Side-chain swaps in a nanobody against a DNA-binding protein

The target is a DNA-binding protein, or possibly one domain of it, with the sequence: MPGTLLLDSEGLSKLYRKDRTVMALVQAAAEEGVRVATSAMTTLEADYERIHPARIKWILSRVDVHDVTKEITDQAAALLRAHRLHGHTYAIDAAFAVIARDASRPVTVLTSDPEDLTLLCGPSVGVVKV

The binder is a nanobody (VHH) of 124 residues, which starts as: DVQLVESGGGLVHPGGSLRLSCAASGRTFGFILLGWFRQAPGKDREFVAAIMNKSRIKYYADSVQGRFTISRDNDKNSVYLQMNSLKPEDTAVYYCAAWARDPGSSRNPWQMYWGRGTQVTVSS

Computed backbone of the complex, before any changes:
Amino acid sequence: MPGTLLLDSEGLSKLYRKDRTVMALVQAAAEEGVRVATSAMTTLEADYERIHPARIKWILSRVDVHDVTKEITDQAAALLRAHRLHGHTYAIDAAFAVIARDASRPVTVLTSDPEDLTLLCGPSVGVVKV
Amino acid sequence: DVQLVESGGGLVHPGGSLRLSCAASGRTFGFILLGWFRQAPGKDREFVAAIMNKSRIKYYADSVQGRFTISRDNDKNSVYLQMNSLKPEDTAVYYCAAWARDPGSSRNPWQMYWGRGTQVTVSS
Repeated sequence: MPGTLLLDSEGLSKLYRKDRTVMALVQAAAEEGVRVATSAMTTLEADYERIHPARIKWILSRVDVHDVTKEITDQAAALLRAHRLHGHTYAIDAAFAVIARDASRPVTVLTSDPEDLTLLCGPSVGVVKV
Repeated sequence: DVQLVESGGGLVHPGGSLRLSCAASGRTFGFILLGWFRQAPGKDREFVAAIMNKSRIKYYADSVQGRFTISRDNDKNSVYLQMNSLKPEDTAVYYCAAWARDPGSSRNPWQMYWGRGTQVTVSS
């Protein structure tokens, strides 16, 4: 089963900036048929004016960008409530975690700060600090 | 359970060479990526080199490009780092890393596994 590699905003930003670790992991995912994905809110959060828009568009054309629907935000709200977390602080992470929990397994998340996503994604999602 | 064991570290003069080895063992569905990271005292762990499982494409940090060479031996399930033209700033603990999946895990996530590290010291 090939599975899914999810990039949070830090993972995606590092892909834009040609970080060697993230580039190697994304290339390894592609070689193994692992689906590289993110959320639409993540693309907004990671948007970076110093990278030409055409390059961003090219990168995102090779990434599965998931819509953040009402169904996802309803689940994210329930997830935050279960962990007693505030939406104004954790909304983007919670929506991302719902997408990760629903993605084709095995699931790996690339992030620079794994603590919150490890909590929100649960034990079935591998969280890798980059 | 996946285990990574590094060897080949040591003390060397500037301009010298070392070859690091990493033997991977344990049950796995396979290794997607094998590579090396390093950590100097008081600094964050940083990427050094990686080699892809299928394509054998190699990636290097800018600071080691042209001086270090990564390779792997599928028969021995091992990865190697040939380090030439060593500099004092290469002094660090070098960690073997693998992106892999342990079939004995109850959840079976892809995870990054790390070795215990091997010390490389380049004495100026």

The site centers on a helical stretch of the target from R20 to E32. It offers the small or nonpolar side chains of T21, M23, A24, L25 and A28, with basic R20 at one end and acidic E31 and E32 at the other. Beside it lie strand residues such as L5, T108 and V128 and a loop carrying R105 and P106. Numbering is sequential along each chain and follows no antibody scheme.

All structures and binding effects described here are computed, and none has been measured. Each step applies one or more swaps to the parent, meaning the best design so far.

Step 1 combines N53H and K54G in CDR2 and ranks far worse than the parent. Binder N53 has no steady contact, but K54 packs against target E32 and forms a salt bridge with it. The variant yields no reliable model of the complex. Glycine cannot supply that charge pairing, a plausible cause, although the histidine may contribute.

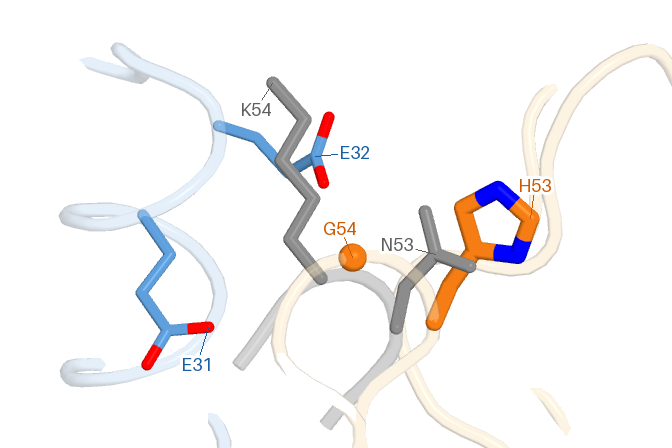
Binder swaps K54G and N53H near target E31 and E32, with old side chains gray, new ones orange and target residues blue. Each close-up shows one of several predicted models, with close polar atoms joined by dashes; the text counts only contacts that most of the models share.

In step 2, N53S with Y59G is expected to reduce affinity greatly. The ring of binder Y59, in CDR2, lies against target M23, A24 and Q27, and the variant has no dependable placement. Removing so broad a packing surface is the likelier explanation, but the two swaps are not separated.

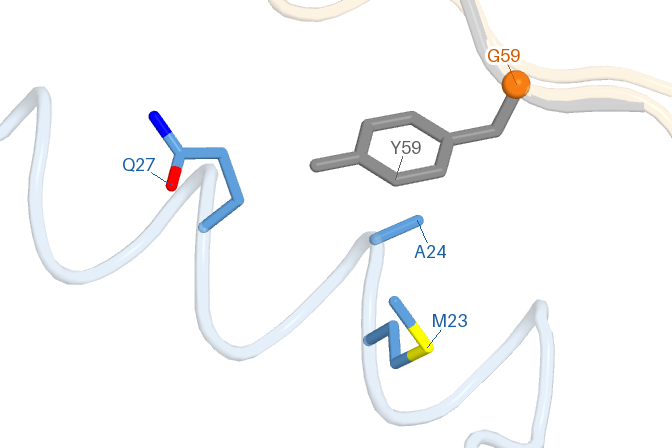
Binder swap Y59G with target M23, A24 and Q27, the variant laid onto the parent's pose.

Step 3, L33W in CDR1, is computed to be strongly unfavorable. Binder L33 sits against target A24, L25 and A28, in the middle of the helical face. With tryptophan, no convincing complex forms in the model. Alanines let a partner approach the helix closely, so there is probably too little room for a large, rigid ring.

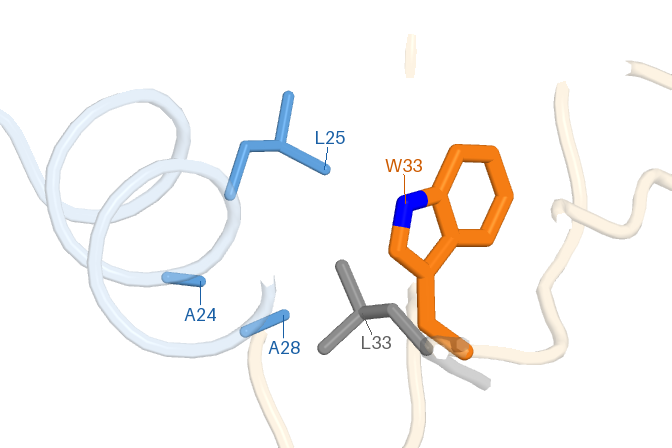
Binder swap L33W beside target A24, L25 and A28.

Step 4 pairs I57N in CDR2 with W99N in CDR3, for a large predicted loss. Binder I57 only grazes target E31, whereas W99 covers target L5, L25, A28 and T108. The variant cannot be placed with confidence. A small polar amide would cover this largely nonpolar patch poorly, which points to W99N without excluding I57N.

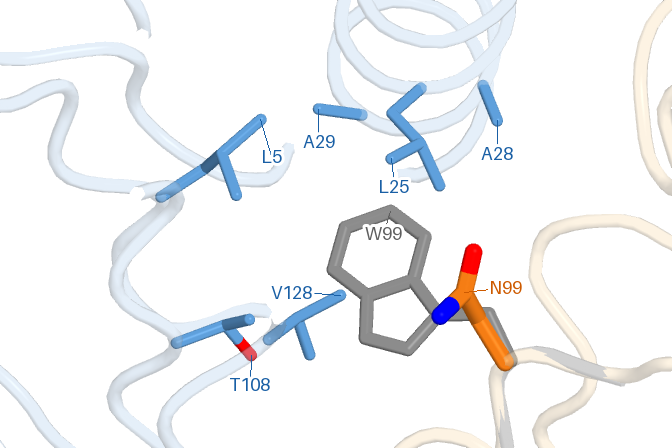
Binder swap W99N with target L5, L25, A28, A29, T108 and V128, the variant laid onto the parent's pose.

The swap in step 5 is I32N in CDR1, and it is predicted to be harmful. Binder I32 packs against target A28 and E32, and asparagine trades that packing for a hydrogen bond to E32. Binder N108, P109 and W110 pick up contacts with target G126, P106 and T108, respectively. Along the helix, however, binder L33 loses L25, F47 loses T21 and M52 loses A24. The new contacts apparently do not make up for a looser fit on the helix.

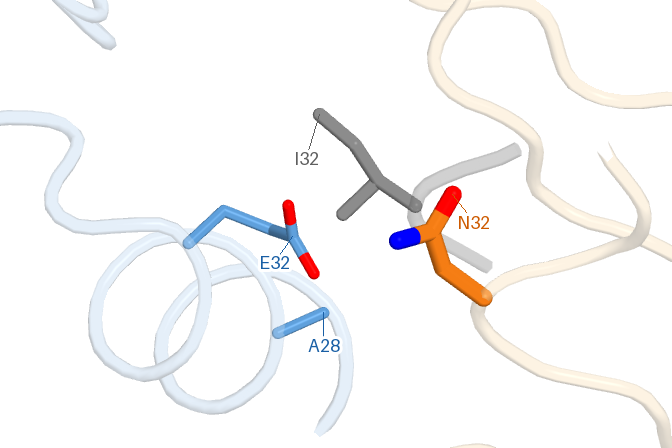
Binder swap I32N beside target A28 and E32.

Step 6 makes L33Y and A50V together, and the result ranks far worse. Binder A50, in CDR2, has no steady contact with the target, while the tyrosine replaces the leucine lying on target A24, L25 and A28. The binding geometry becomes uncertain. Crowding at position 33 would agree with step 3, though this pair alone cannot establish it.

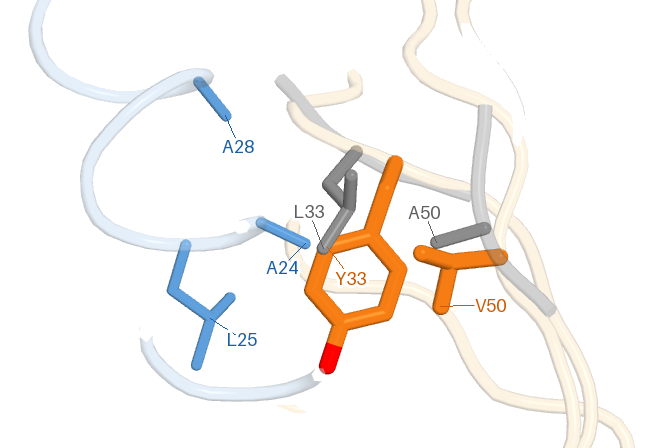
Binder swaps L33Y and A50V with target A24, L25 and A28.

For step 7, L33F joins M112V in CDR3, and a large drop in affinity is predicted. The phenylalanine puts another ring where leucine meets the helix, and the valine shortens a binder side chain that reaches target V128. No trustworthy pose results, and either change could be responsible.

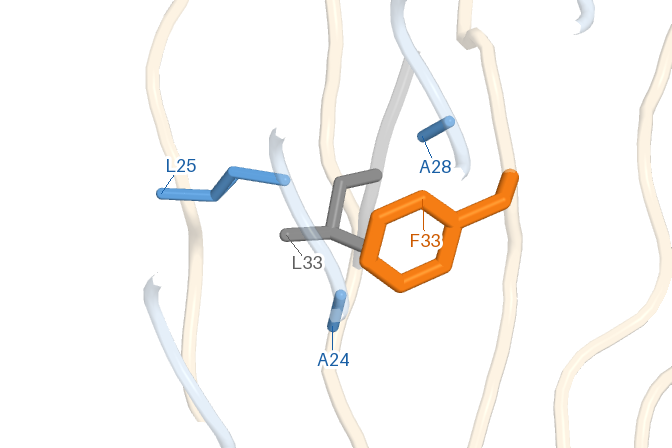
Binder swap L33F beside target A24, L25 and A28.

Step 8 is L33Y alone, which is computed to be highly unfavorable. Again the leucine's packing on target A24, L25 and A28 gives way to an unresolved interface. The tyrosine is therefore sufficient for a loss like that of step 6, without A50V. Every aromatic tried at binder position 33 accompanies a large loss, consistent with a tight space.

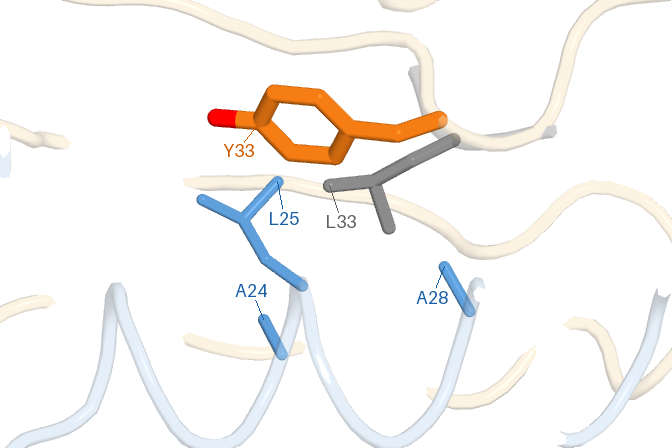
Binder swap L33Y beside target A24, L25 and A28.

In step 9, S55H in CDR2 is predicted to be very harmful. Binder S55 hydrogen-bonds to target E31, both through a backbone interaction and through its side chain. The histidine variant has no well-defined docking position. Histidine can also donate a hydrogen bond, so the likely difficulty is that its ring cannot match the short reach and close fit of serine.

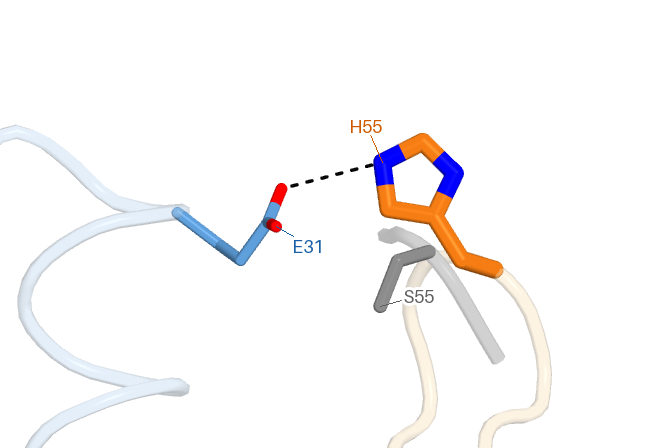
Binder swap S55H beside target E31.

Step 10 brings M52R and K54H into CDR2 and ranks far below the parent. Binder M52 spreads across target A24, Q27, A28 and E31, and K54 pairs with E32. The model gives no credible arrangement for the variant. Arginine would bring a charge onto a partly nonpolar surface, and the mostly neutral histidine is a poor substitute in a salt bridge, so both are suspect.

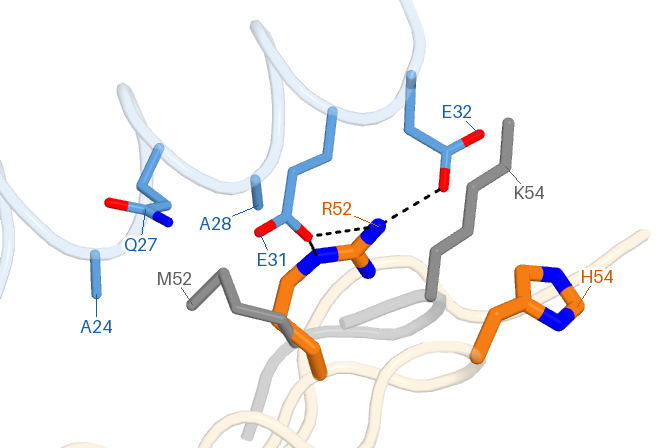
Binder swaps M52R and K54H with target A24, Q27, A28, E31 and E32.

K54N and W99M, in step 11, are expected to reduce affinity sharply. The first removes the binder's charge opposite target E32, and the second replaces the ring over target L5, L25, A28 and T108 with a flexible chain. The complex is no longer modelled reliably. Methionine's nonpolar character does not preserve the pose in this pairing, but its own effect remains unknown.

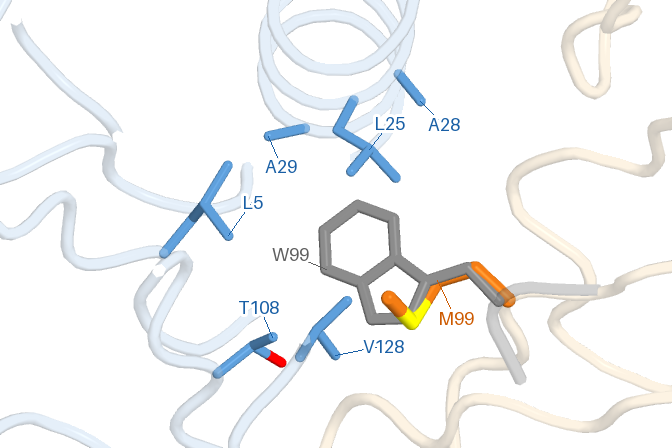
Binder swap W99M with target L5, L25, A28, A29, T108 and V128, the variant laid onto the parent's pose.

Step 12 tests I32K with W99V and gives a large predicted loss. Lysine could in principle pair with target E32, but it displaces the isoleucine that packs there and on A28. Valine offers much less surface than tryptophan to the patch around target L25. With no dependable pose, the two contributions cannot be told apart.

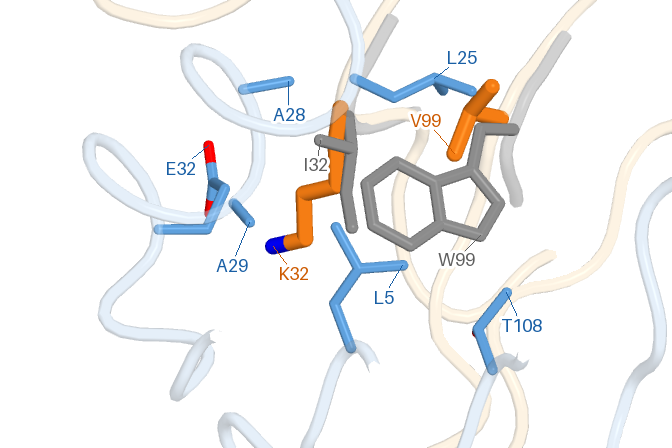
Binder swaps W99V and I32K with target L5, L25, A28, A29, E32 and T108, the variant laid onto the parent's pose.

Step 13, R107D in CDR3, is expected to enhance affinity. Binder R107 lies against target P123 and S124, whereas the aspartate contacts target R105. Binder W110 gains a backbone hydrogen bond to target T108, while F47 loses its contact with T21 and W99 its contact with T108. An acidic side chain plausibly suits the neighborhood of R105 better than a basic one, although no salt bridge appears in this model. The variant becomes the parent.

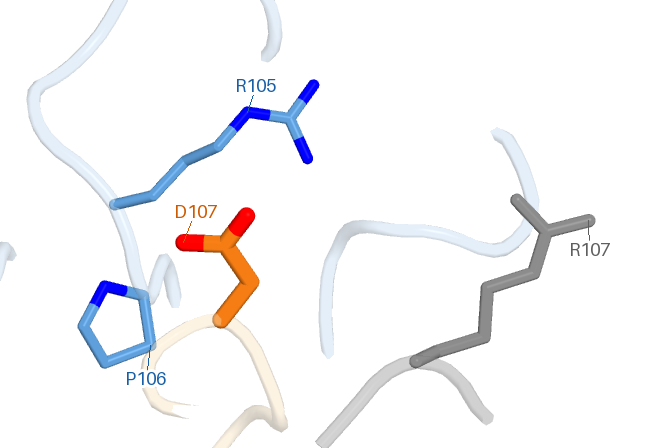
Binder swap R107D with target R105 and P106, the previous binder laid onto the new pose.

In step 14, R101M in CDR3 ranks worse than this parent. Binder R101 only brushes target M1 and P106, and methionine makes no steady contact. So marginal a contact does not readily explain the loss, and the arginine is retained.

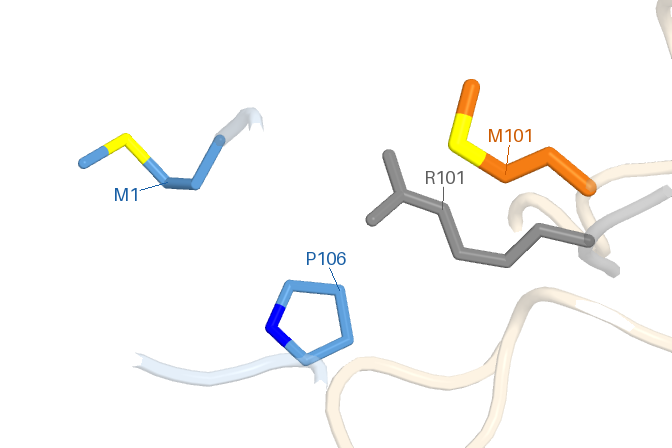
Binder swap R101M near target M1 and P106.

Step 15 introduces N53R in CDR2, a predicted gain. Where asparagine has no steady contact, arginine forms a salt bridge with target E32. Binder F47 regains target T21, D107 now forms a salt bridge with target R105, and M112 loses a contact with target L25. Arginine's length and charge probably let it reach the acidic end of the helix, which the histidine and serine of steps 1 and 2 are less equipped to do. The swap joins R107D in the parent.

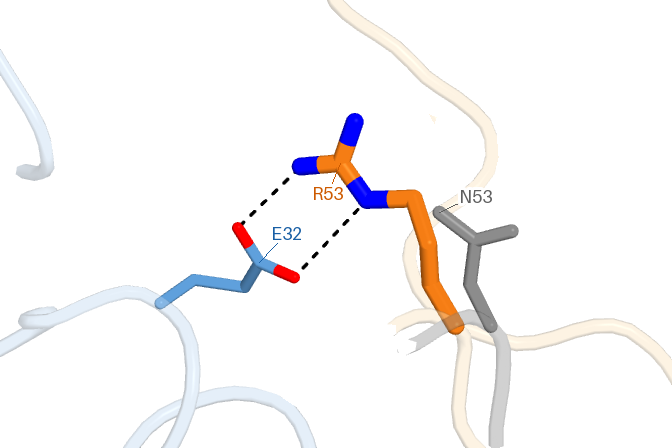
Binder swap N53R beside target E32.

Step 16 combines L33M with W99Y and is computed to be favorable. In the parent, binder L33 contacts target A24, L25 and A28, and W99 contacts L5, L25, A28 and A29. Each new side chain packs only against L25. Binder W110 gains packing on target E32 and M112 on V128, while K54 loses its packing on E32 but keeps the salt bridge. Flexible methionine may fit where rings do not, and tyrosine keeps an aromatic face at position 99. The narrower contacts do not themselves explain the gain, and neither swap can be credited alone. Both are carried forward.

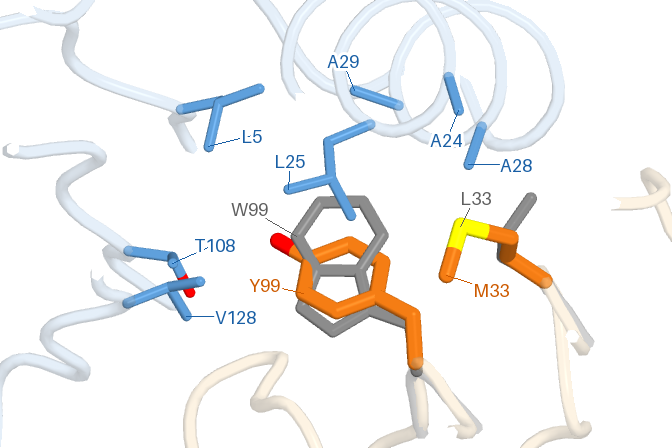
Binder swaps W99Y and L33M with target L5, A24, L25, A28, A29, T108 and V128.

The best design overall carries L33M, N53R, W99Y and R107D. It ranks far better than the start and has a confidently predicted interface. Its sequence is: DVQLVESGGGLVHPGGSLRLSCAASGRTFGFIMLGWFRQAPGKDREFVAAIMRKSRIKYYADSVQGRFTISRDNDKNSVYLQMNSLKPEDTAVYYCAAYARDPGSSDNPWQMYWGRGTQVTVSS

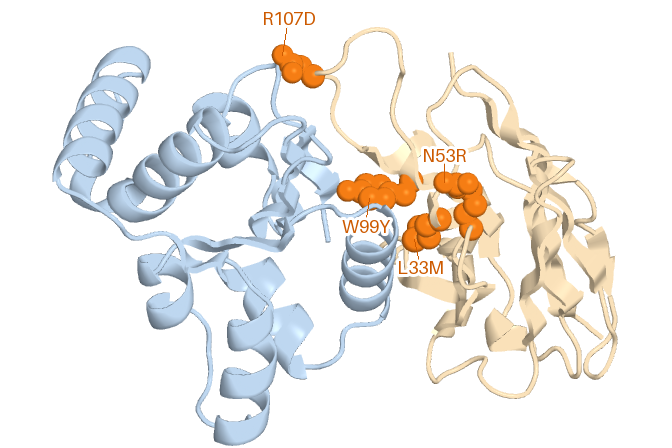
The whole final complex, with the target pale blue, the binder pale orange and the side chains that differ from the start as orange spheres.

For this target, the predictions favor close nonpolar packing along the helix, flanked by complementary charges. The binder's core consists of I32 on target A28 and E32, a nonaromatic hydrophobic residue at 33 and an aromatic at 99 on L25, and M52 and Y59 around A24 and Q27. Framework F37 and F47 cover target T21, while Y60 and D62 engage R20, although these positions are not varied here.

At the edges, the predictions favor basic binder residues at 53 and 54 facing target E32, a small hydrogen-bonding serine at 55 for E31, aspartate at 107 facing R105, and arginine retained at 101. They argue against rings at 33, histidine at 55 and asparagine at 32. Removing the ring at 59 or 99, the charge at 54 or the methionine at 52 also looks unfavorable, though that evidence comes only from paired swaps.